Swapping side chains in a nanobody against a Variovorax HPF/RaiA protein

The target was an HPF/RaiA family ribosome-associated protein from Variovorax, possibly a single domain of it: MEIHINTGNGMENKTTLETWADSEIRRTLGRFSDDVHRIEVHLSDENSGKGGADDKRCVIEAHVTQLPAVAVTHQASSVDEAFRGAESKARRALDSLLGKHKEHRDHTSIRTQPEVLED

The starting nanobody, numbered sequentially along its chain, was: QVQLVESGGGLVQAGGSLRLSCAASGSISSIGGMGWYRQAPGKQRDFLAVILDDGTTGYADSVKGRFTISRDNAKNTAYLQMNSLKVEDTAVYYCAAYRRGSPSPGYWGQGTQVTVSS

This is the structural model for those sequences.
């Protein structure tokens, strides 16, 4: 599963943000690696001006083998909240899409709630 | 509250090596990663390397291939191995810790001086 992180021009600390986002995607969406061959993450600051509410945006695109791609968007006041919202949406969309096309999940770790990072 | 204590700084000749250590204490469960930064006189603090608690690493292009970040989870300590040091690497080196789920540093050490002589 390839992971591509794209950060917009208004984003600070690009290397740490990309490292963090890559780690979070592998932790939460890595269980879909048998079916998802590429995930693209786009992080941007929609309003770099003063006091912008929900001005951070995250788009996650999951490219699924032999199925339509999944694309989700979330906006929030911080980059981590925008990312986590989009990540949660992507996880639920992939669960739904792949649950329809598989009778059983054969990877037990996918069924357990993440222990440390999501809440 | 997290406290970070750097060690291992000092004087080294160009081409030499040095290993920095950063011990974390306090609310350790709140830390999702550790990193290293440096600041030369009159310049902004520059990112060098990050290691997350799952072992994922990231490096600034300026130090990739020369510097290696690592972590001992049992000791709550991050290390920066610095090889092939140059005079331009002279700076105060800062340890940073990231709160879990945040890509921005939440805690800083006091810094340790590294001086590279020709």
């Amino acid at each position: 599963m390839e992971i591509h992180i794209n950060t917009g021009n208004g984003m600070e600390n690009k290397t740490t943000l990309e490292t963090w986002a890559d780690s979070e995607i592998r932790r939460t969406l890595g269980r879909f690696s048998d079916d998802v061959h590429r995930i693209e993450v786009h992080l941007s600051d929609e309003n770099s001006g003063k006091g912008g509410a929900d001005d951070k945006r995250c788009v996650i695109e999951a490219h699924v083998t032999q199925l339509p791609a999944v694309a989700v968007t979330h906006q929030a006041s911080s980059v981590d909240e925008a990312f986590r919202g989009a990540e949660s949406k992507a996880r639920r969309a992939l669960d739904s899409l792949l649950g329809k096309h598989k009778e059983h999940r054969d990877h037990t770790s996918i069924r357990t709630q993440p222990e440390v990072l999501e809440d | 509250q997290v406290q970070l204590v750097e060690s291992g700084g000092g004087l080294v000749q160009a081409g030499g090596s040095l290993r920095l250590s950063c011990a974390a204490s306090g609310s350790i469960s709140s830390i999702g990663g550790m990193g290293w930064y440096r600041q030369a006189p009159g310049k902004q603090r520059d990112f060098l390397a990050v290691i997350l608690d799952d072992g994922t690493t990231g490096y600034a292009d300026s130090v990739k291939g020369r510097f290696t970040i690592s972590r001992d989870n049992a000791k709550n300590t991050a290390y920066l191995q610095m090889n092939s040091l140059k005079v331009e690497d002279t700076a105060v080196y800062y340890c940073a810790a990231y709160r879990r789920g945040s890509p921005s540093p939440g805690y800083w050490g006091q810094g340790t001086q590294v001086t590279v002589s020709s």

All structures and binding effects described here are model predictions, and experiments might show something different.

Round 1 made the swaps Thr56Asn, Tyr98Ser and Arg100Lys in the nanobody, and the modelled interface improved greatly. In CDR2, Thr56 had only grazed Thr19 and Ser23 on a target helix. Asn56, whose amide can both donate and accept hydrogen bonds, lay against Thr19 and bonded to its backbone and to Ser23. In CDR3, Ser98 gave up the tyrosine's packing on target Thr16, and position 100 made no lasting contact with either side chain. Asn56 was thus the likeliest source of the gain, though it was not tested alone. All three swaps entered the baseline.

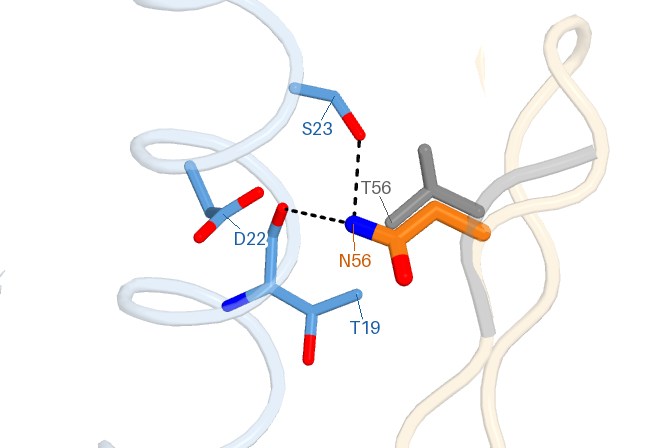
Thr56Asn beside target Thr19, Asp22 and Ser23, with the old side chain in gray, the new one in orange and target residues in blue. The close-ups each come from a single predicted structure, whose polar contacts are dashed; the text counts only contacts that most of the models share.

Round 2 combined Gly58Ser, Ser102Asp and Pro103Asp, and was predicted to bind far worse. The variant could not be placed reliably on the target, so only the old contacts offered clues. Pro103 in CDR3 had rested on target Leu17 and Trp20, Ser102 had brushed Trp20 and Asp80, and Gly58 had skimmed Thr15 and Thr19. Two carboxylates probably suited this hydrophobic patch and its acidic neighbor poorly.

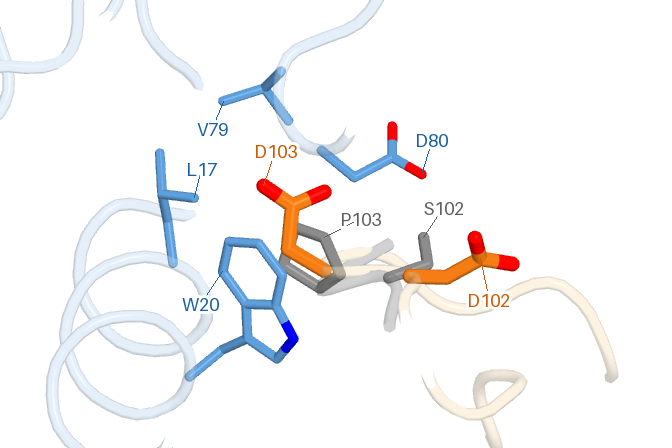
Pro103Asp and Ser102Asp, overlaid on the earlier pose, with target Leu17, Trp20, Val79 and Asp80.

Round 3 paired Asp54Glu with Pro103Asp. The calculation strongly disfavored the pair and found no dependable binding position. Asp54 in CDR2 had hydrogen-bonded to target Ser23, and lengthening it may have mattered. The swap shared with the previous round, however, again put a charge where proline had met Leu17 and Trp20, and burying a carboxylate is costly.

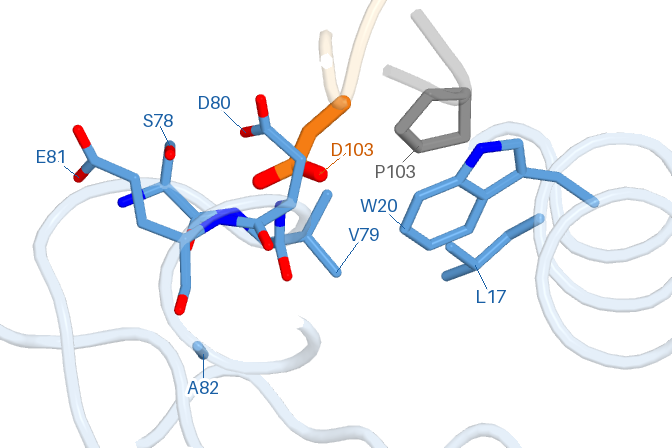
Pro103Asp, overlaid on the earlier pose, near target Leu17, Trp20, Val79 and Asp80.

Round 4 introduced Ser98Leu and Ser104Glu into CDR3, and the design was predicted to bind better. Neither serine had held a steady contact. Leu98 restored packing against target Thr16, whose methyl group offers a small nonpolar surface, while Glu104 only just reached Val79. The leucine seemed the more plausible contributor, and both were carried forward.

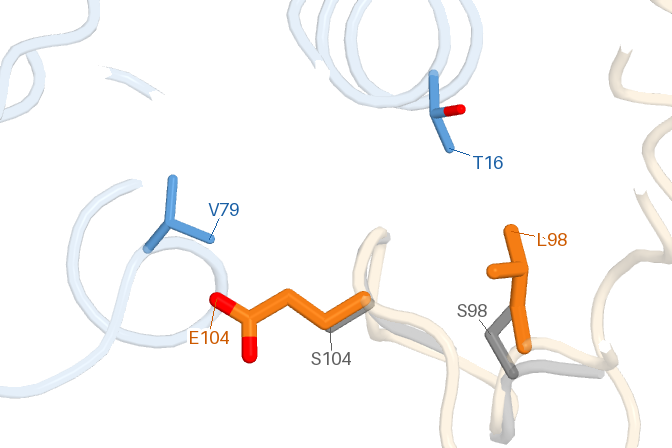
Ser98Leu and Ser104Glu with target Thr16 and Val79.

With Val50Ser, Gly101Leu and Pro103Ile in round 5, the modelled interface deteriorated sharply, leaving no trustworthy arrangement of the complex. Val50 in CDR2 had covered target Thr16 and Thr19, Gly101 had lain lightly against Trp20, Asp80 and Arg84, and Pro103 had packed against Leu17, Trp20 and Val79. Serine offered less nonpolar surface, and replacing both a glycine and a proline could have reshaped CDR3. These effects could not be separated.

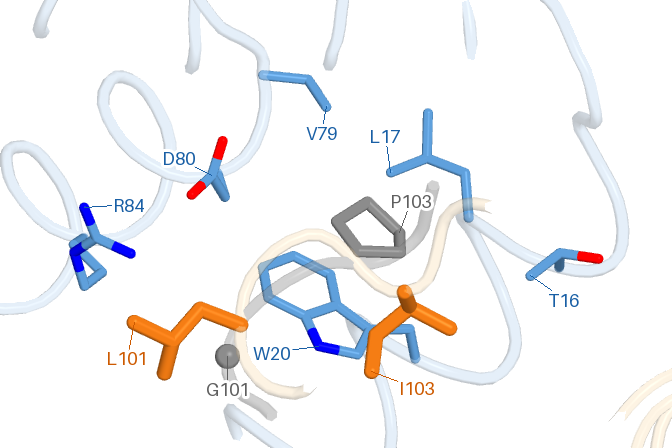
Gly101Leu and Pro103Ile, overlaid on the earlier pose, with target Thr16, Leu17, Trp20, Val79, Asp80 and Arg84.

Round 6 tried Asp54His and Asn56Val, which were heavily disfavored. His54 traded the hydrogen bond to target Ser23 for packing and a hydrogen bond with Arg27. In the baseline, Asn56 bonded to Asp22 as well as Ser23 and the Thr19 backbone. Valine has no polar side-chain atoms and kept only a glancing contact with Thr19. The histidine's new contacts apparently could not replace the lost network.

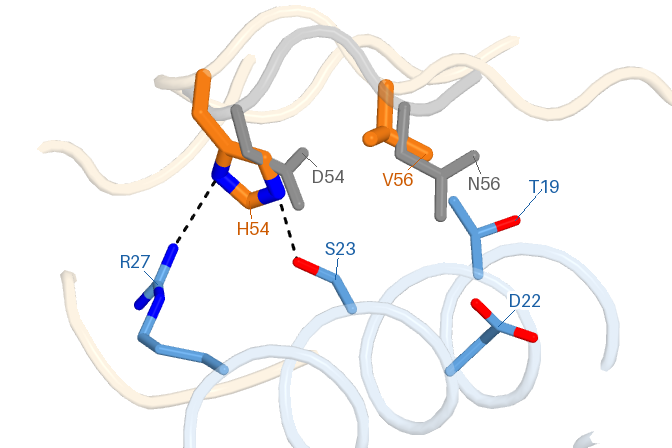
Asn56Val and Asp54His with target Thr19, Asp22, Ser23 and Arg27.

In round 7, Leu52Gly and Tyr59Thr gave a design predicted to bind much worse, with no well-defined position on the target. Leu52 in CDR2 had leaned on target Thr19 and Trp20, whereas Tyr59 had scarcely met Thr15. Removing the leucine side chain probably cost more, although the tyrosine might also have supported the nanobody's own structure.

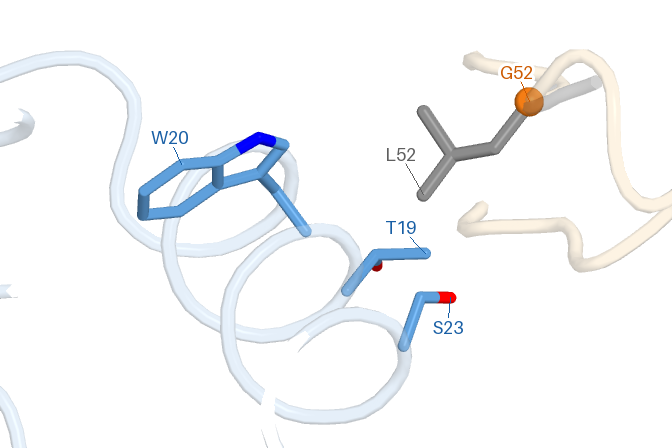
Leu52Gly, overlaid on the earlier pose, with target Thr19, Trp20 and Ser23.

Round 8 tested Asp54Glu with Tyr59Val, and the modelled interface deteriorated. Position 59 remained marginal to target Thr15. Glu54 kept the bond to Ser23, but its longer side chain brought a negative charge close to the target's Glu24. Nearby, Asn56 lost its hold on Thr19 and Asp22, a loss that probably outweighed the new packing of Ser102 on Asp80.

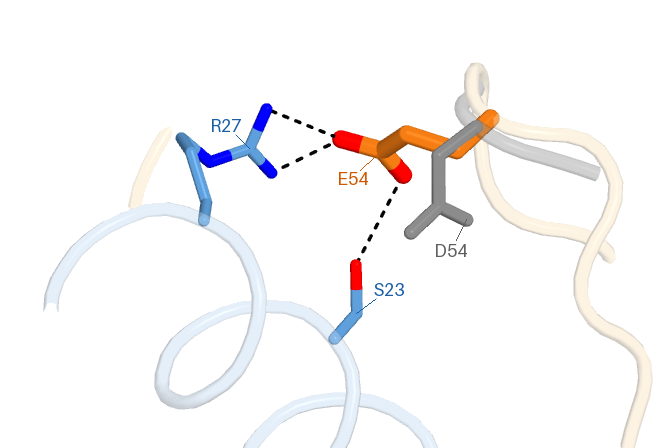
Asp54Glu with target Ser23 and Arg27.

Round 9 brought Ser102Phe and Pro105Val, and the calculation favored them. Where serine had hardly reached target Trp20 and Asp80, Phe102 packed against both, along with Leu17 and Val79. A broad aromatic ring is well suited to such a largely hydrophobic surface. The nanobody's Gly101 also gained a backbone hydrogen bond to Trp20, and Pro103 gained Thr16 while losing Val79. Val105 dropped the proline's faint contact with Asn13 in a target loop, so the ring was the likelier cause. Both swaps joined the baseline.

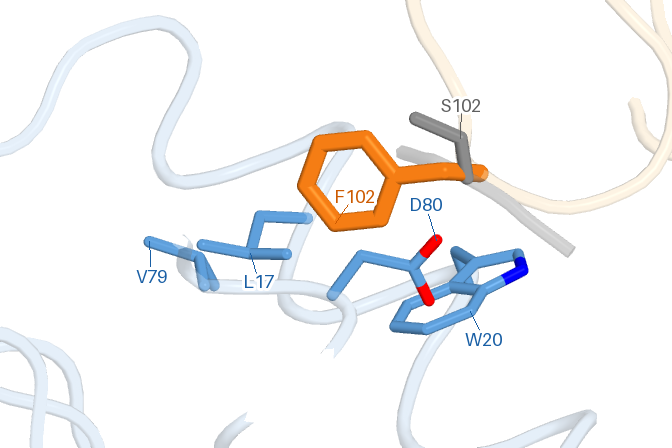
Ser102Phe with target Leu17, Trp20, Val79 and Asp80.

Val50Ser returned in round 10, alongside Pro103Met, and predicted binding was far worse. No convincing complex emerged. Val50 had packed against target Thr16 and Thr19, and Pro103 against Thr16 and Trp20, so two supports on the same helix changed together. Methionine is nonpolar but lacks the ring that restrains proline's backbone, and either swap could have been responsible.

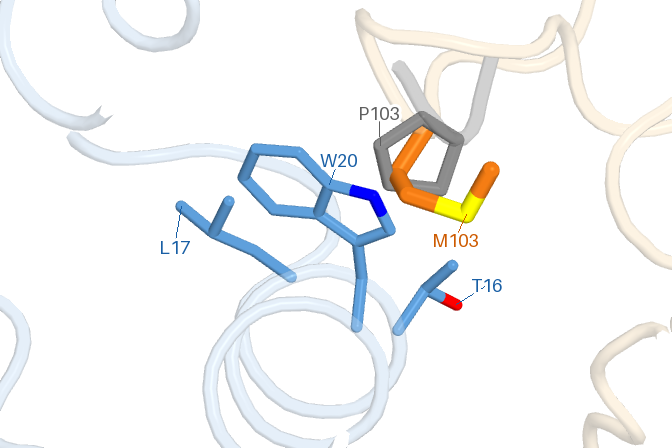
Pro103Met with target Thr16, Leu17 and Trp20.

Round 11 combined Asp54Glu and Phe102Gln, and the modelled interface deteriorated markedly. The polar Gln102 kept contact with target Asp80 but left Leu17, Trp20 and Val79. Glu54 again approached Glu24, and Asn56 again lost Thr19 and Asp22, a recurrence suggesting that the longer acid unsettled CDR2. The nanobody's Glu104 also came near Asp80, adding another pair of like charges.

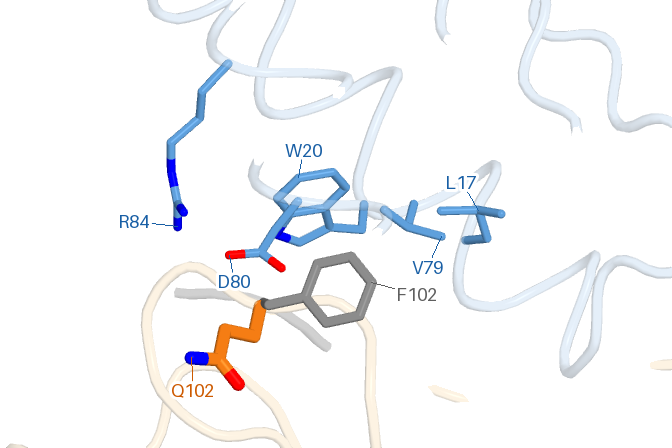
Phe102Gln with target Leu17, Trp20, Val79, Asp80 and Arg84.

The swaps of round 12, Asn56Thr and Gly58Asn, were strongly disfavored. The shorter threonine made none of the asparagine's hydrogen bonds. Asn58 did add packing on target Thr15 and Thr19 and a bond to Thr19, but the nanobody's Val50 and Pro103 lost Thr16, and Gly101 lost its bond to Trp20. Filling the space beside the glycine may have shifted the nanobody on the helix.

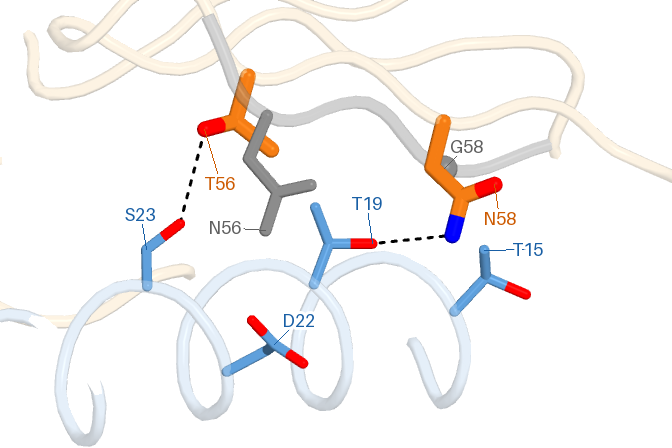
Asn56Thr and Gly58Asn with target Thr15, Thr19, Asp22 and Ser23.

Round 13 restored two starting residues through Asn56Thr and Phe102Ser, and the design was predicted to bind worse. Thr56 merely brushed target Thr19 and Ser23, while Ser102 skimmed Trp20, Asp80 and Arg84. The Gly101 bond to Trp20 and the Pro103 contact with Thr16 also vanished. Both had arrived with Phe102, which suggested that the ring helped seat its neighbors.

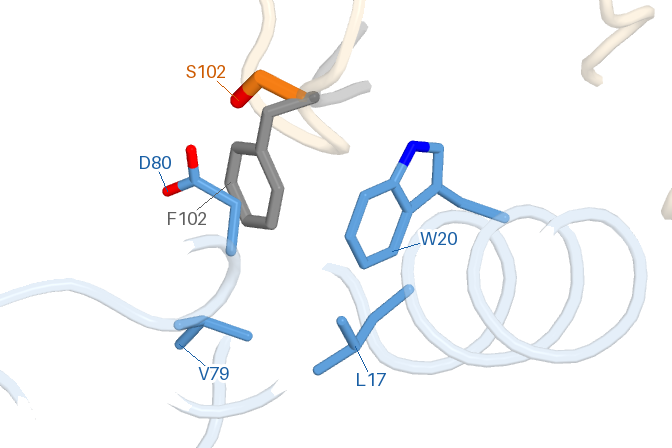
Phe102Ser with target Leu17, Trp20, Val79 and Asp80.

Round 14 changed CDR2 through Leu52Thr and Thr57Leu. The calculation disfavored this by a wide margin and could not settle on a bound arrangement. Thr57 had been only at the fringe of target Thr19, whereas Leu52 had packed against Thr19 and Trp20. Like glycine before it, threonine probably lacked the reach and nonpolar bulk to stand in for leucine.

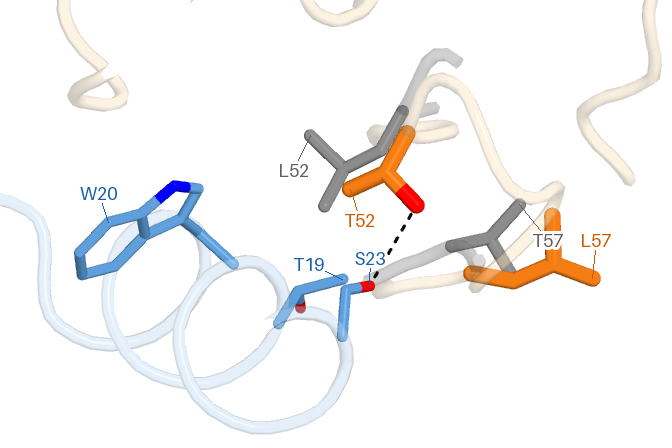
Leu52Thr and Thr57Leu with target Thr19, Trp20 and Ser23.

In round 15, Gly58Asn and Gly101Trp made the modelled interface deteriorate. Asn58 once more packed against target Thr15 and Thr19 and bonded to Thr19. At position 101, the backbone hydrogen bond moved from Trp20 to Arg84, and the large indole gained no packing of its own. Glycine may have allowed a better loop shape, but the contacts did not clearly explain the decline.

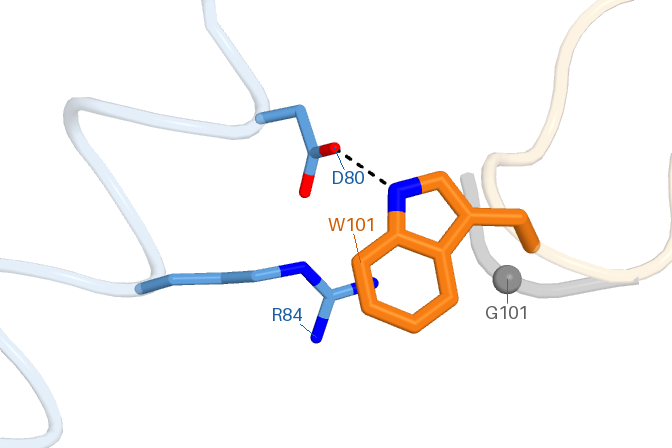
Gly101Trp with target Asp80 and Arg84.

Round 16 made the swaps Phe102Leu and Pro103Tyr, and the result was predicted to bind far worse. Leu102 retained only target Asp80. Tyr103 packed against Leu17, Trp20 and Val79, but the proline's contact with Thr16 and the Gly101 bond to Trp20 were gone. An aromatic ring one position along apparently could not substitute for the phenylalanine and proline together.

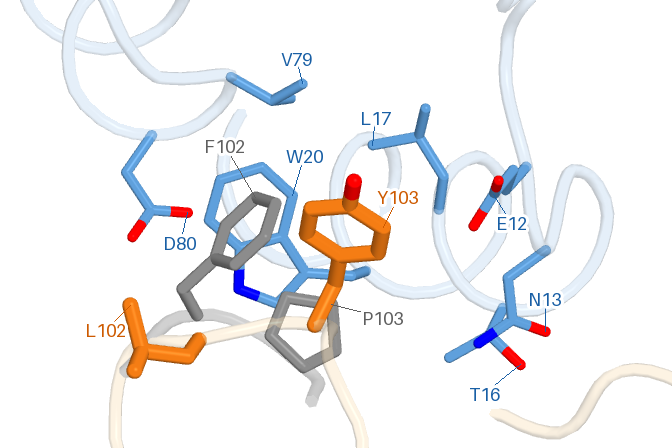
Pro103Tyr and Phe102Leu near target Thr16, Leu17, Trp20, Val79 and Asp80.

The best design was therefore the baseline from round 9, carrying Thr56Asn, Tyr98Leu, Arg100Lys, Ser102Phe, Ser104Glu and Pro105Val. It had a confidently modelled interface and was predicted to bind far better than the starting nanobody.

Its sequence was: QVQLVESGGGLVQAGGSLRLSCAASGSISSIGGMGWYRQAPGKQRDFLAVILDDGNTGYADSVKGRFTISRDNAKNTAYLQMNSLKVEDTAVYYCAALRKGFPEVGYWGQGTQVTVSS

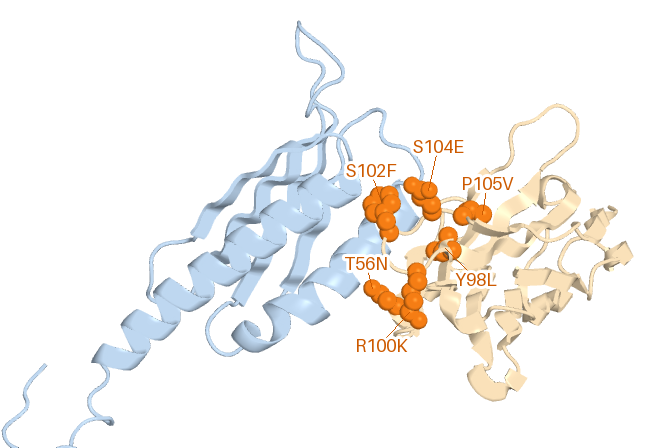
The final complex, with the target in pale blue, the nanobody in pale orange and side chains that differ from the start as orange spheres.

On this target, the predictions favored nonpolar cover for the helix face from Thr15 to Trp20, supplied by the nanobody's framework Phe47 together with Val50, Leu52 and Pro103. They favored an aromatic ring at binder position 102, spanning target Leu17, Trp20, Val79 and Asp80, flanked by a glycine whose backbone bonded to Trp20 and by the proline. At the polar edge, they favored an amide at position 56 for the Thr19 backbone, Asp22 and Ser23, and a short acid at position 54 for Ser23. Binder positions 98, 100, 104 and 105 made no steady contact in the final model.

The calculation disfavored designs with smaller side chains at 50 or 52, a longer acid at 54, charge on the hydrophobic patch, or replacements for Asn56, Gly58, Gly101, Phe102 or Pro103. Because every round changed several residues at once, these preferences rest on recurring patterns rather than on isolated swaps.